# Substitutions in an antibody Fv against a YlxR family protein

The target is a YlxR family protein from Actinomycetota.

Target sequence: MTPRRTCIGCRRVRPQDELVRVARTAQGELVLSRRQPGRGAWLCPGSPVCLAAAERRGGFARALRASVSAEAVATLRERLGA

Starting antibody, each chain numbered sequentially: VH: QVQLVQSGAEVKKPGASVKVSCKASGYTSTAYRMVWVRQAPGQGLEWMGDLNFSSGKTFYSENFKGRVTMTRDTSTSTVYMELSSLRSEDTAVYYCARIPFLTLYFSHWGQGTLVTVSS VL: DIQMTQSPSSLSASVGDRVTITCQASQDGDDQLSWYQQKPGKAPKLLIYYADRLKDGVPSRFSGSGSGQDYTLTISSLQPEDFATYYCLQSHSLPKTFGQGTKLEIK

In silico complex, binder last:
């Protein structure tokens, strides 16, 4: 009974427990959280290719329905190994 | 198959430094963090710090008060942990472990390196 | 700093028993909690990540549950190879912190 989500990078639909959720805080920071309120952007874990595709396509802003700075994405990359 | 292979056991005197290596194989991506964890005899696990393999940026535990330095060599897929000003209480097994991109868990561990500090 | 309080520190159990180990975080760790098994002389091995996700290749008798500050590792029917020390790890915020460990011994 796991909801299915679309990776904002590769656009594949997968069970939600096979993806990671990126959320936007009130301060505009991007965090890995399944409990942060609001909309989420879903990504394949372990996939820098998917993150790069999401950036090129404006996938964060579209999924989160909010502006997302290049700095916020860069901070996410740094903290999470890219 | 991802493997992390660490350098061999070391015996050091107090005041010396030790540098332990951790070589990753079976993995071609540079998008991950390498973590170092130590375990004193009969004790639990203690986080020492993380290194972002791609950028080389590090985060260290304050418990080591600047005695720890982590570096990497991208051409050999190797991460190093150096602990300076060794004390007898630094006797422990030192592990490297890999944190996959966009995760926060330690998916693969090295075999461990025993460092013994004795007079 | 998020402190992890793991209990019990040790327990004895028989093959076939249901075993439950808990970790309590001093602050909400946003479910970034993982469980590791360590046998004597060996490196830890990942069992459960993100509180409740089973790592591929880990037997289905292992399960994780919990959210926020309270997390549980369950072994539904203990096997001889499960006698080990178990650790939880919070990785939400720095410093990353382990629970003290739970030594699971054969009765």
């Amino acid at each position: 009974m796991t909801p299915r989500r679309t990776c904002i990078g590769c656009r594949r639909v997968r069970p939600q427990d096979e993806l990671v959720r990126v959320a936007r805080t009130a301060q505009g920071e991007l965090v890995l959280s399944r409990r942060q309120p609001g909309r989420g952007a879903w990504l394949c874990p372990g996939s820098p290719v998917c993150l790069a595709a999401a950036e090129r396509r404006g996938g964060f802003a579209r999924a989160l329905r909010a502006s997302v700075s290049a700095e916020a994405v860069a901070t996410l990359r740094e903290r999470l190994g890219a | 198959q991802v493997q992390l292979v660490q350098s061999g056991a070391e015996v050091k005197k107090p005041g010396a430094s030790v540098k332990v290596s951790c070589k990753a194989s079976g993995y071609t991506s540079t998008a991950y963090r390498m973590v170092w964890v130590r375990q004193a005899p009969g004790q639990g696990l203690e986080w020492m710090g993380d290194l972002n393999f791609s950028s080389g940026k590090t985060f260290y535990s304050e418990n080591f008060k600047g005695r720890v330095t982590m570096t990497r060599d991208t051409s050999t897929s190797t991460v190093y942990m150096e602990l300076s000003s060794l004390r007898s209480e630094d006797t422990a097994v030192y592990y490297c472990a890999r944190i996959p991109f966009l995760t926060l868990y330690f998916s693969h561990w090295g075999q461990g390196t025993l460092v013994t500090v004795s007079s | 700093d998020i402190q992890m309080t793991q209990s019990p520190s040790s327990l004895s159990a028989s093959v076939g028993d249901r075993v439950t180990i808990t970790c309590q975080a001093s602050q909400d760790g946003d479910d970034q909690l993982s469980w590791y098994q360590q046998k004597p002389g060996k490196a830890p091995k990942l069992l459960i990540y993100y509180a409740d996700r089973l790592k591929d290749g880990v037997p289905s008798r292992f399960s994780g549950s919990g959210s926020g500050q309270d997390y549980t590792l369950t072994i539904s029917s203990l096997q001889p190879e499960d006698f080990a020390t178990y650790y939880c790890l919070q990785s939400h915020s720095l410093p990353k912190t382990f629970g003290q460990g739970t030594k699971l011994e054969i009765k």

Every structure and every binding result described here comes from computation; none of it was measured in a laboratory.

1. The first variant carries four substitutions: VH A31S in CDR-H1, VH L102M and F106L in CDR-H3, and VL G29A in CDR-L1. A31 rests against the target's P48. L102 sits among the target's V20, L43 and L80 and shares a backbone-to-backbone hydrogen bond with L80. F106 and G29 have no steady contact. If I had to sum up the predicted binding of this variant in a word, it'd be better. S31 only grazes P48 and G81, while M102 keeps its bond to L80 and now reaches P45. The side chain of VH N52 also gains a hydrogen bond to the backbone of A82. Methionine's long, flexible side chain may suit this greasy patch, but the four changes were made together, so none can be credited alone. All four are carried into the template.

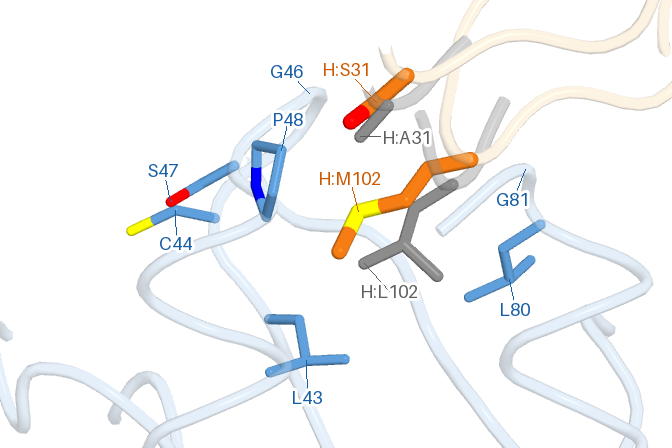
Close-up of VH L102M and A31S, with old side chains in gray, new ones in orange, and target residues L43, C44, G46, S47, P48, L80 and G81 in blue. The close-ups each come from a single predicted structure, whose polar contacts are dashed; the text goes by what most predictions agree on, which may be fewer bonds.

2. Next come VL D30S in CDR-L1 and VL D52M in CDR-L2. In the template, D30 hydrogen-bonds to the target's S33, and D52 has no steady contact. Once D30S and D52M are made, the interaction with the target is predicted to be severely undermined. S30 merely brushes S33 and Q36, and M52 still touches nothing steadily, although VH M102 picks up V20 and G46. Both substitutions remove negative charge from a side of the antibody that faces the target's arginines R34 and R35, a likely cost. The template stays as it was.

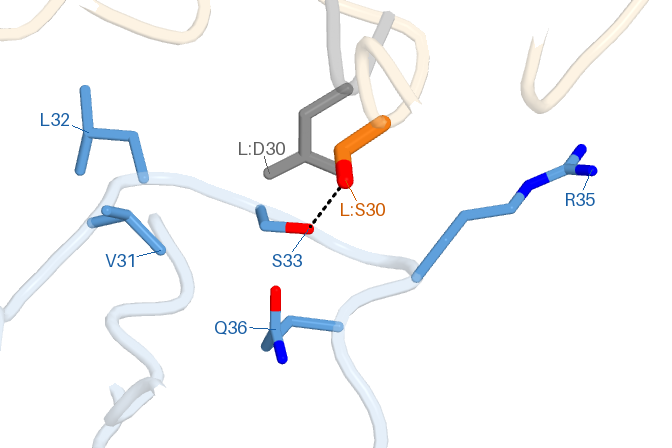
Close-up of VL D30S with target residues V31, L32, S33, R35 and Q36.

3. This variant combines VH S31M (CDR-H1), S55K (CDR-H2) and M102L (CDR-H3) with VL D30Y. S31 lightly touches the target's P48 and G81, S55 hydrogen-bonds to E78, M102 has the contacts described above, and D30 bonds to S33. So, the four-substitution variant versus the template: the variant is predicted to bind far weaker. M31 covers P48, K55 turns from E78 to A82, and Y30 spreads over T25, V31, S33 and Q36. However, L102 loses its backbone bond to L80, and VH Y32 loses its own to G81. The loss of these anchors may outweigh the added surface, though no single substitution can be blamed. None is kept.

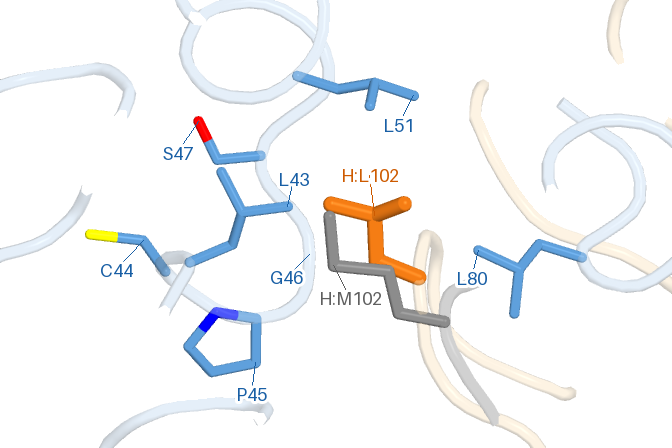
Close-up of VH M102L with target residues L43, C44, P45, G46, S47, L51 and L80.

4. Here VH P100V in CDR-H3 is paired with VL D52K. P100 grazes the target's L80, and D52 has no steady contact. If I had to sum up the predicted effect of P100V with D52K, it'd be much worse. V100 shifts its light touch to G46, and K52 makes no steady contact. VH F101 gains a backbone bond with G46, but M102 loses its backbone bond with L80, and the side chain of VL Q32 loses its bond to the backbone of L32. Those lost hydrogen bonds are a plausible cause, with the two substitutions' shares unknown. The template is unchanged.

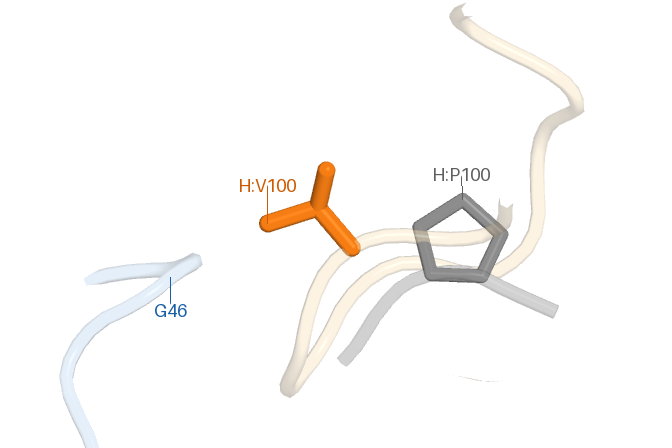
Close-up of VH P100V with target residue G46.

5. VL D30Y now appears alone. D30, in CDR-L1, hydrogen-bonds to the target's S33. Once D30Y is made, the interaction with the target is predicted to be undermined. Y30 lies against T25, V31 and Q36 but no longer bonds to S33. VH M102 also gains V20 and G46, and VL H92 gains V31, so the variant has more packing and still ranks lower. A likely reason is that tyrosine lacks the negative charge that aspartate offers near R34 and R35. D30 stays in the template.

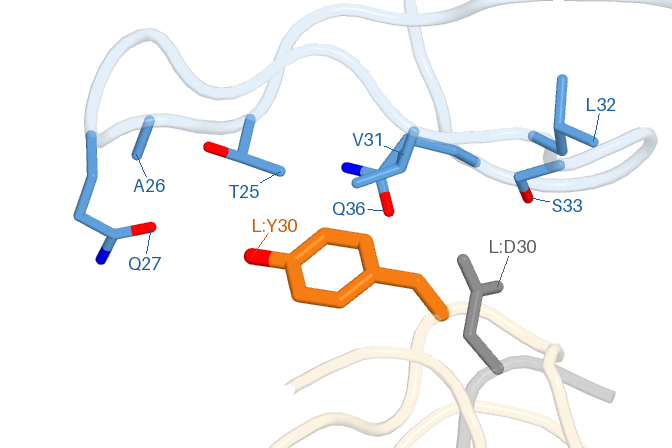
Close-up of VL D30Y with target residues T25, A26, Q27, V31, L32, S33 and Q36.

6. VH R33S changes a CDR-H1 residue whose side chain hydrogen-bonds to the backbone of the target's E78. So, the R33S variant versus the template: the variant is predicted to bind far weaker. S33 only skims G81. VH S31 settles on P48 and VL D31 forms a salt bridge with R34, but these gains don't rescue the design. Serine is probably too short to replace arginine's reach to E78. R33 is retained.

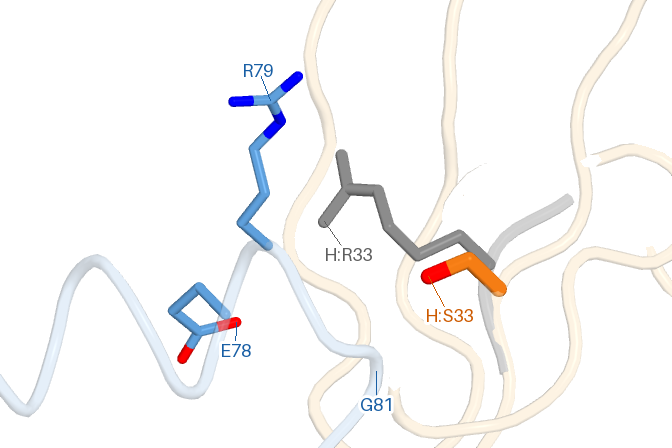
Close-up of VH R33S with target residues E78, R79 and G81.

7. Two VH substitutions come together: Y32L in CDR-H1 and F101R in CDR-H3. Y32 shares a backbone-to-backbone hydrogen bond with the target's G81. F101 is surrounded by G46, S47, P48, L51, L80, G81 and A82. If I had to sum up the predicted binding of Y32L with F101R, it'd be far worse. The model cannot place either new side chain reliably, so there are no new contacts to interpret. Putting a charged arginine where an aromatic ring met a mostly nonpolar surface is a likely problem, but Y32L may contribute too. Neither substitution is kept.

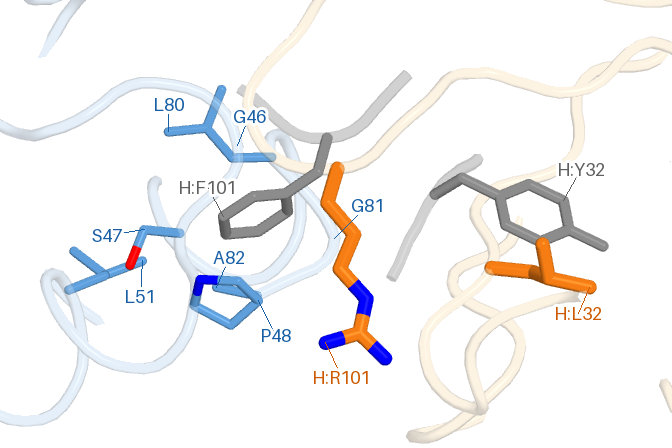
Close-up of VH F101R and Y32L with target residues G46, S47, P48, L51, L80, G81 and A82.

8. VH F101T is tried with VL S91D, in CDR-L3. F101 has the broad contacts just described, and the backbone of S91 hydrogen-bonds to the target's R79. Once F101T and S91D are made, the interaction with the target is predicted to be heavily undermined. T101 touches only G46 and P48, and its side chain bonds to the backbone of G81. D91 keeps the backbone bond and adds a salt bridge with R79. Threonine is probably too small to cover the area phenylalanine did, and the new salt bridge does not make up the difference. The template keeps F101 and S91.

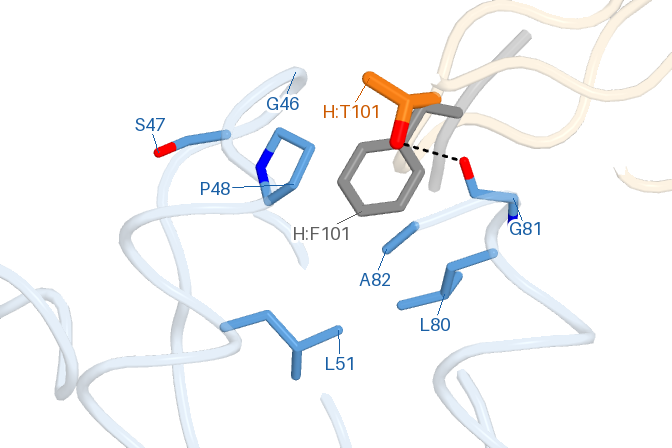
Close-up of VH F101T with target residues G46, S47, P48, L51, L80, G81 and A82.

9. This variant has VH Y32F in CDR-H1 and VH K57I in CDR-H2. Y32 makes its backbone bond with the target's G81, while K57 lies along E78 and forms a salt bridge with it. So, the Y32F/K57I variant versus the template: the variant is predicted to bind weaker. F32 preserves the backbone bond. I57 still rests on E78 but cannot pair with its charge, which is a likely cost, although the substitutions are not separated here. The template stands.

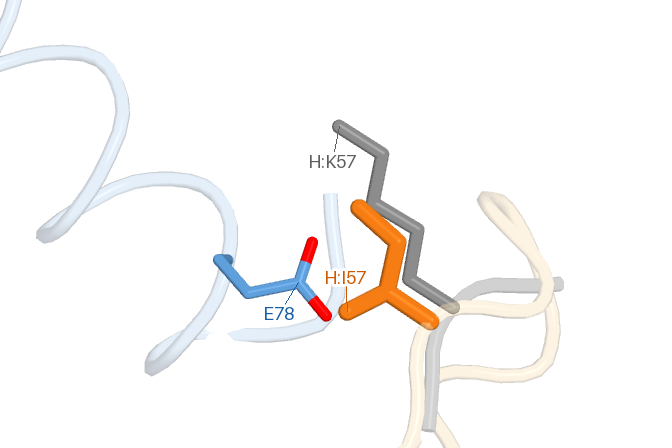
Close-up of VH K57I with target residue E78.

10. VH S55Y replaces a small CDR-H2 residue that hydrogen-bonds to the target's E78. If I had to sum up the predicted effect of S55Y, it'd be much worse. The model finds no dependable position for Y55, and the serine's bond is gone. Tyrosine's bulk may simply not fit where serine did. S55 remains.

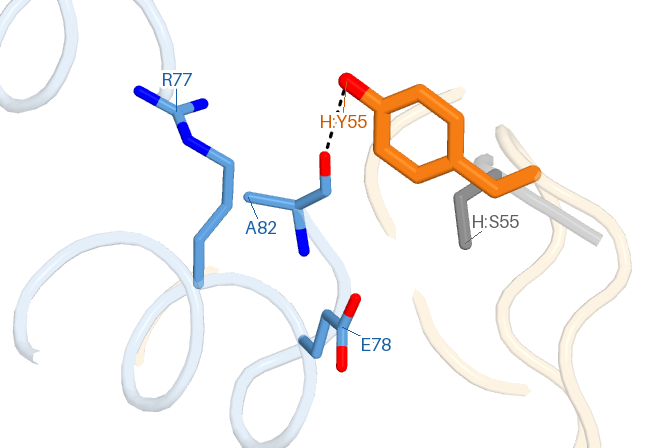
Close-up of VH S55Y with target residues R77, E78 and A82.

11. VH K57L is tested alone. K57 again starts with both packing and a salt bridge to the target's E78. Once K57L is made, the interaction with the target is predicted to be greatly undermined. L57 keeps some packing on E78, and VL D31 gains a salt bridge with R34, but VH N52 loses its bond to the backbone of A82. Leucine, like isoleucine, is uncharged and cannot answer E78's negative charge. K57 stays.

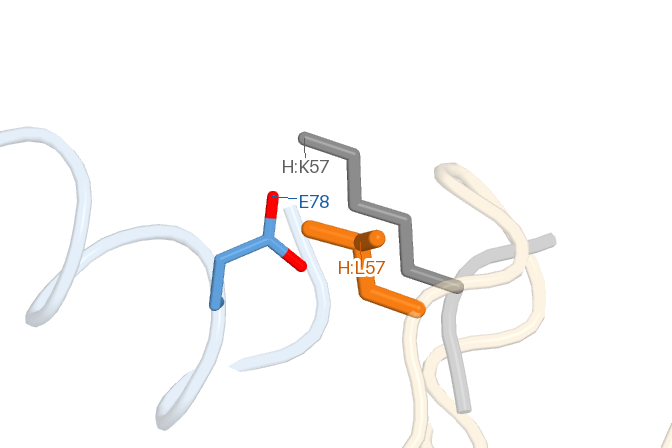
Close-up of VH K57L with target residue E78.

12. Four substitutions are combined: VH L104Y in CDR-H3, VL D30E in CDR-L1, and VL Y50R and D52E in CDR-L2. L104 rests on the target's L32 and R79, and D30 bonds to S33. Y50 and D52 have no steady contact in this template. So, the four-substitution variant versus the template: the variant is predicted to bind far weaker. Y104 loses steady contact, while E30 keeps the S33 bond and adds R35. R50's side chain reaches the backbone of D17 and L19 but sits close to R34. Repulsion between those two positive charges may hurt, though the group hides each share. All four are dropped.

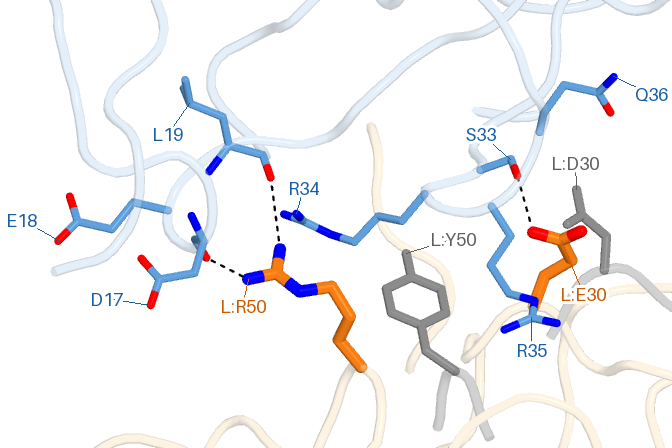
Close-up of VL D30E and Y50R with target residues D17, E18, L19, S33, R34, R35 and Q36.

13. VH L104I is a subtle change of shape in CDR-H3, where L104 lies against the target's L32 and R79. If I had to sum up the predicted binding of L104I in a word, it'd be worse. I104 just touches L32, even as VH M102 gains G46 and VL D30 gains a bond to the backbone of R35. Isoleucine is equally greasy but branches closer to the backbone, so it may reach less well. L104 is kept.

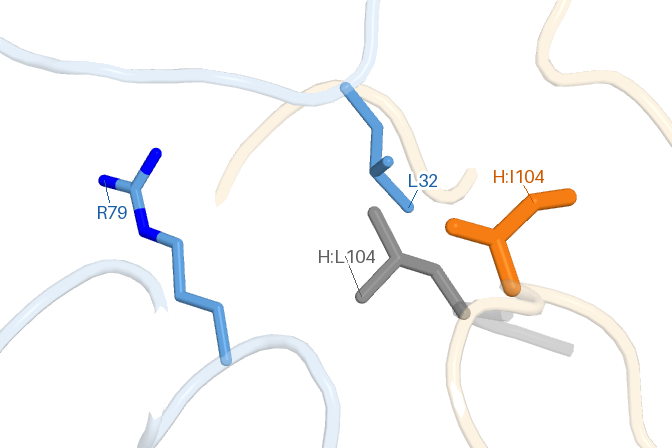
Close-up of VH L104I with target residues L32 and R79.

14. VH M102L restores the starting residue at this CDR-H3 position, alone. M102 sits against the target's L43, P45 and L80 and has the backbone bond with L80. Once M102L is made, the interaction with the target is predicted to be undermined. L102 keeps that bond and trades P45 for V20, and VH F101 regains a backbone bond with G46, while N52 loses its bond to A82. The contacts do not clearly explain the result. M102 stays.

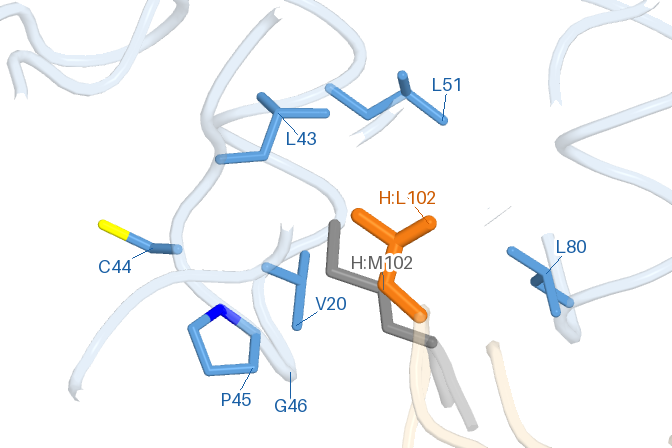
Close-up of VH M102L with target residues V20, L43, C44, P45, G46, L51 and L80.

15. This variant joins VH Y32F, S55Y and P100Q with VL S93T in CDR-L3. Y32 has its backbone bond with the target's G81, S55 bonds to E78, P100 grazes L80, and S93 grazes R79. So, this variant versus the template: the variant is predicted to bind far weaker. F32 keeps the backbone bond, Y55 barely reaches E78 and A82, and Q100 and T93 have no steady contact. Losing the S55 bond is a likely factor, but the others cannot be excluded. The template is unchanged.

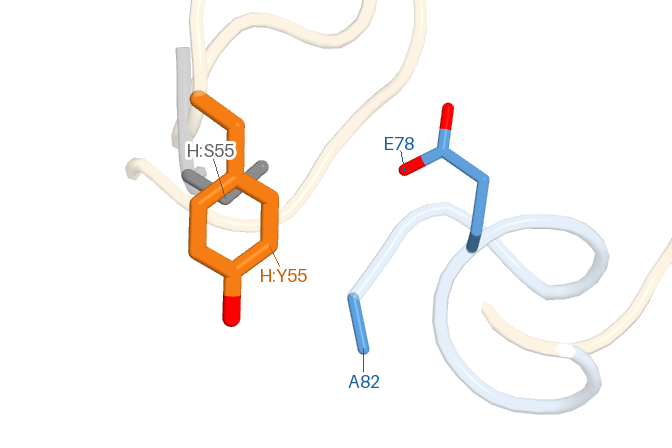
Close-up of VH S55Y with target residues E78 and A82.

16. VL H92N changes a CDR-L3 residue whose backbone hydrogen-bonds to the target's R79. If I had to sum up the predicted binding of H92N in a word, it'd be better. N92 keeps the same backbone bond, while VL D31 now lies against R34 and forms a salt bridge with it. That pairing may help, but it also appears in weaker variants, so the cause remains open. N92 joins the template.

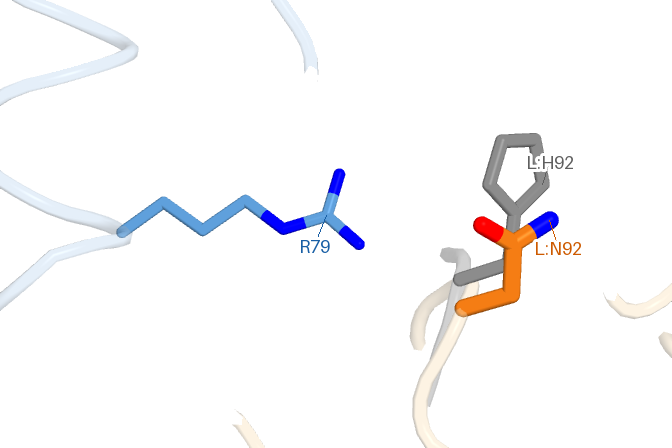
Close-up of VL H92N with target residue R79.

17. VH T30N in CDR-H1 is paired with VL D30W. T30 skims the target's G81, and D30 bonds to S33. Once T30N and D30W are made, the interaction with the target is predicted to be severely undermined. N30 touches G81 as lightly as before. W30 covers R35, Q36 and P37, but the S33 bond disappears and VL D31 loses R34. Tryptophan brings surface without aspartate's charge, a probable drawback beside arginines. Neither substitution is carried forward.

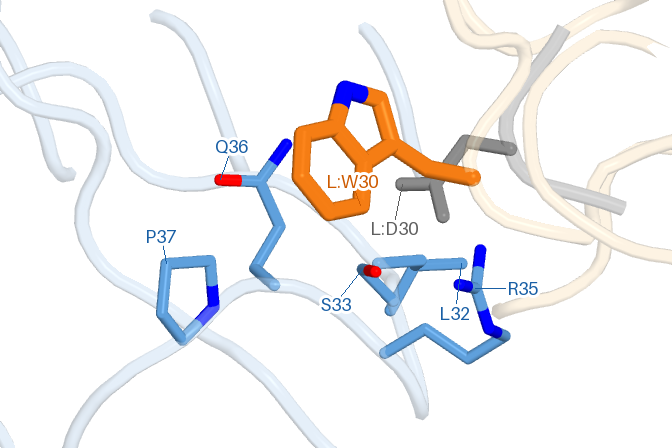
Close-up of VL D30W with target residues L32, S33, R35, Q36 and P37.

18. VL Q32H in CDR-L1 comes with VL K96G in CDR-L3. Q32's side chain hydrogen-bonds to the backbone of the target's L32, and K96 has no steady contact. So, the Q32H/K96G variant versus the template: the variant is predicted to bind tighter. H32 keeps the bond and also packs against L32, while G96 remains out of contact. VL L94 now rests on R79. Histidine's ring may offer L32 a better surface, but K96G could also matter. Both substitutions are kept.

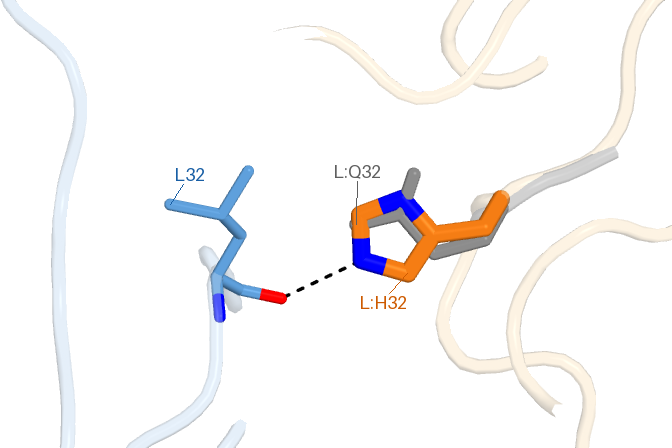
Close-up of VL Q32H with target residue L32.

This last variant is the overall best, predicted to bind far better than the starting antibody. It carries VH A31S, L102M and F106L, and VL G29A, Q32H, H92N and K96G.

Final antibody: VH: QVQLVQSGAEVKKPGASVKVSCKASGYTSTSYRMVWVRQAPGQGLEWMGDLNFSSGKTFYSENFKGRVTMTRDTSTSTVYMELSSLRSEDTAVYYCARIPFMTLYLSHWGQGTLVTVSS VL: DIQMTQSPSSLSASVGDRVTITCQASQDADDHLSWYQQKPGKAPKLLIYYADRLKDGVPSRFSGSGSGQDYTLTISSLQPEDFATYYCLQSNSLPGTFGQGTKLEIK

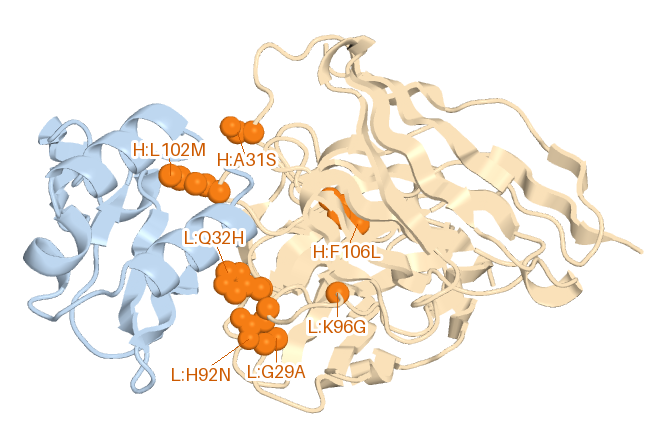
The whole final complex, with the target in pale blue, the antibody in pale orange, and the side chains that differ from the start as orange spheres.

## What this target wants from a binder

The predictions favor a large aromatic at VH 101, set among the target's G46, P48, L51, L80 and A82. Arginine and threonine there both rank far lower, though each came with a partner. Beside it, VH 102 favors methionine over leucine, and VH 104 favors leucine over isoleucine.

Around the target's E78, the predictions favor arginine at VH 33, a small polar serine at VH 55 and a positively charged lysine at VH 57. Serine at 33, tyrosine at 55 and leucine at 57 each rank far lower on their own.

Facing the target's R34 and R35, VL 30 favors aspartate. Tyrosine alone is worse, and serine and tryptophan fare badly in pairs. Glutamate was tried only within a failing group, so its own effect is unknown. VL D31 forms salt bridges with these arginines but was never varied. The roles of VL Y50 and D52 also remain uncertain, because they changed only alongside other residues.

Asparagine at VL 92 is favored over histidine. Histidine at VL 32 looks promising, but it was tested only with K96G. Above all, the predictions advise against giving up charge pairing or a well-fitted side chain merely to gain bulk: several variants that added contacts still ranked lower.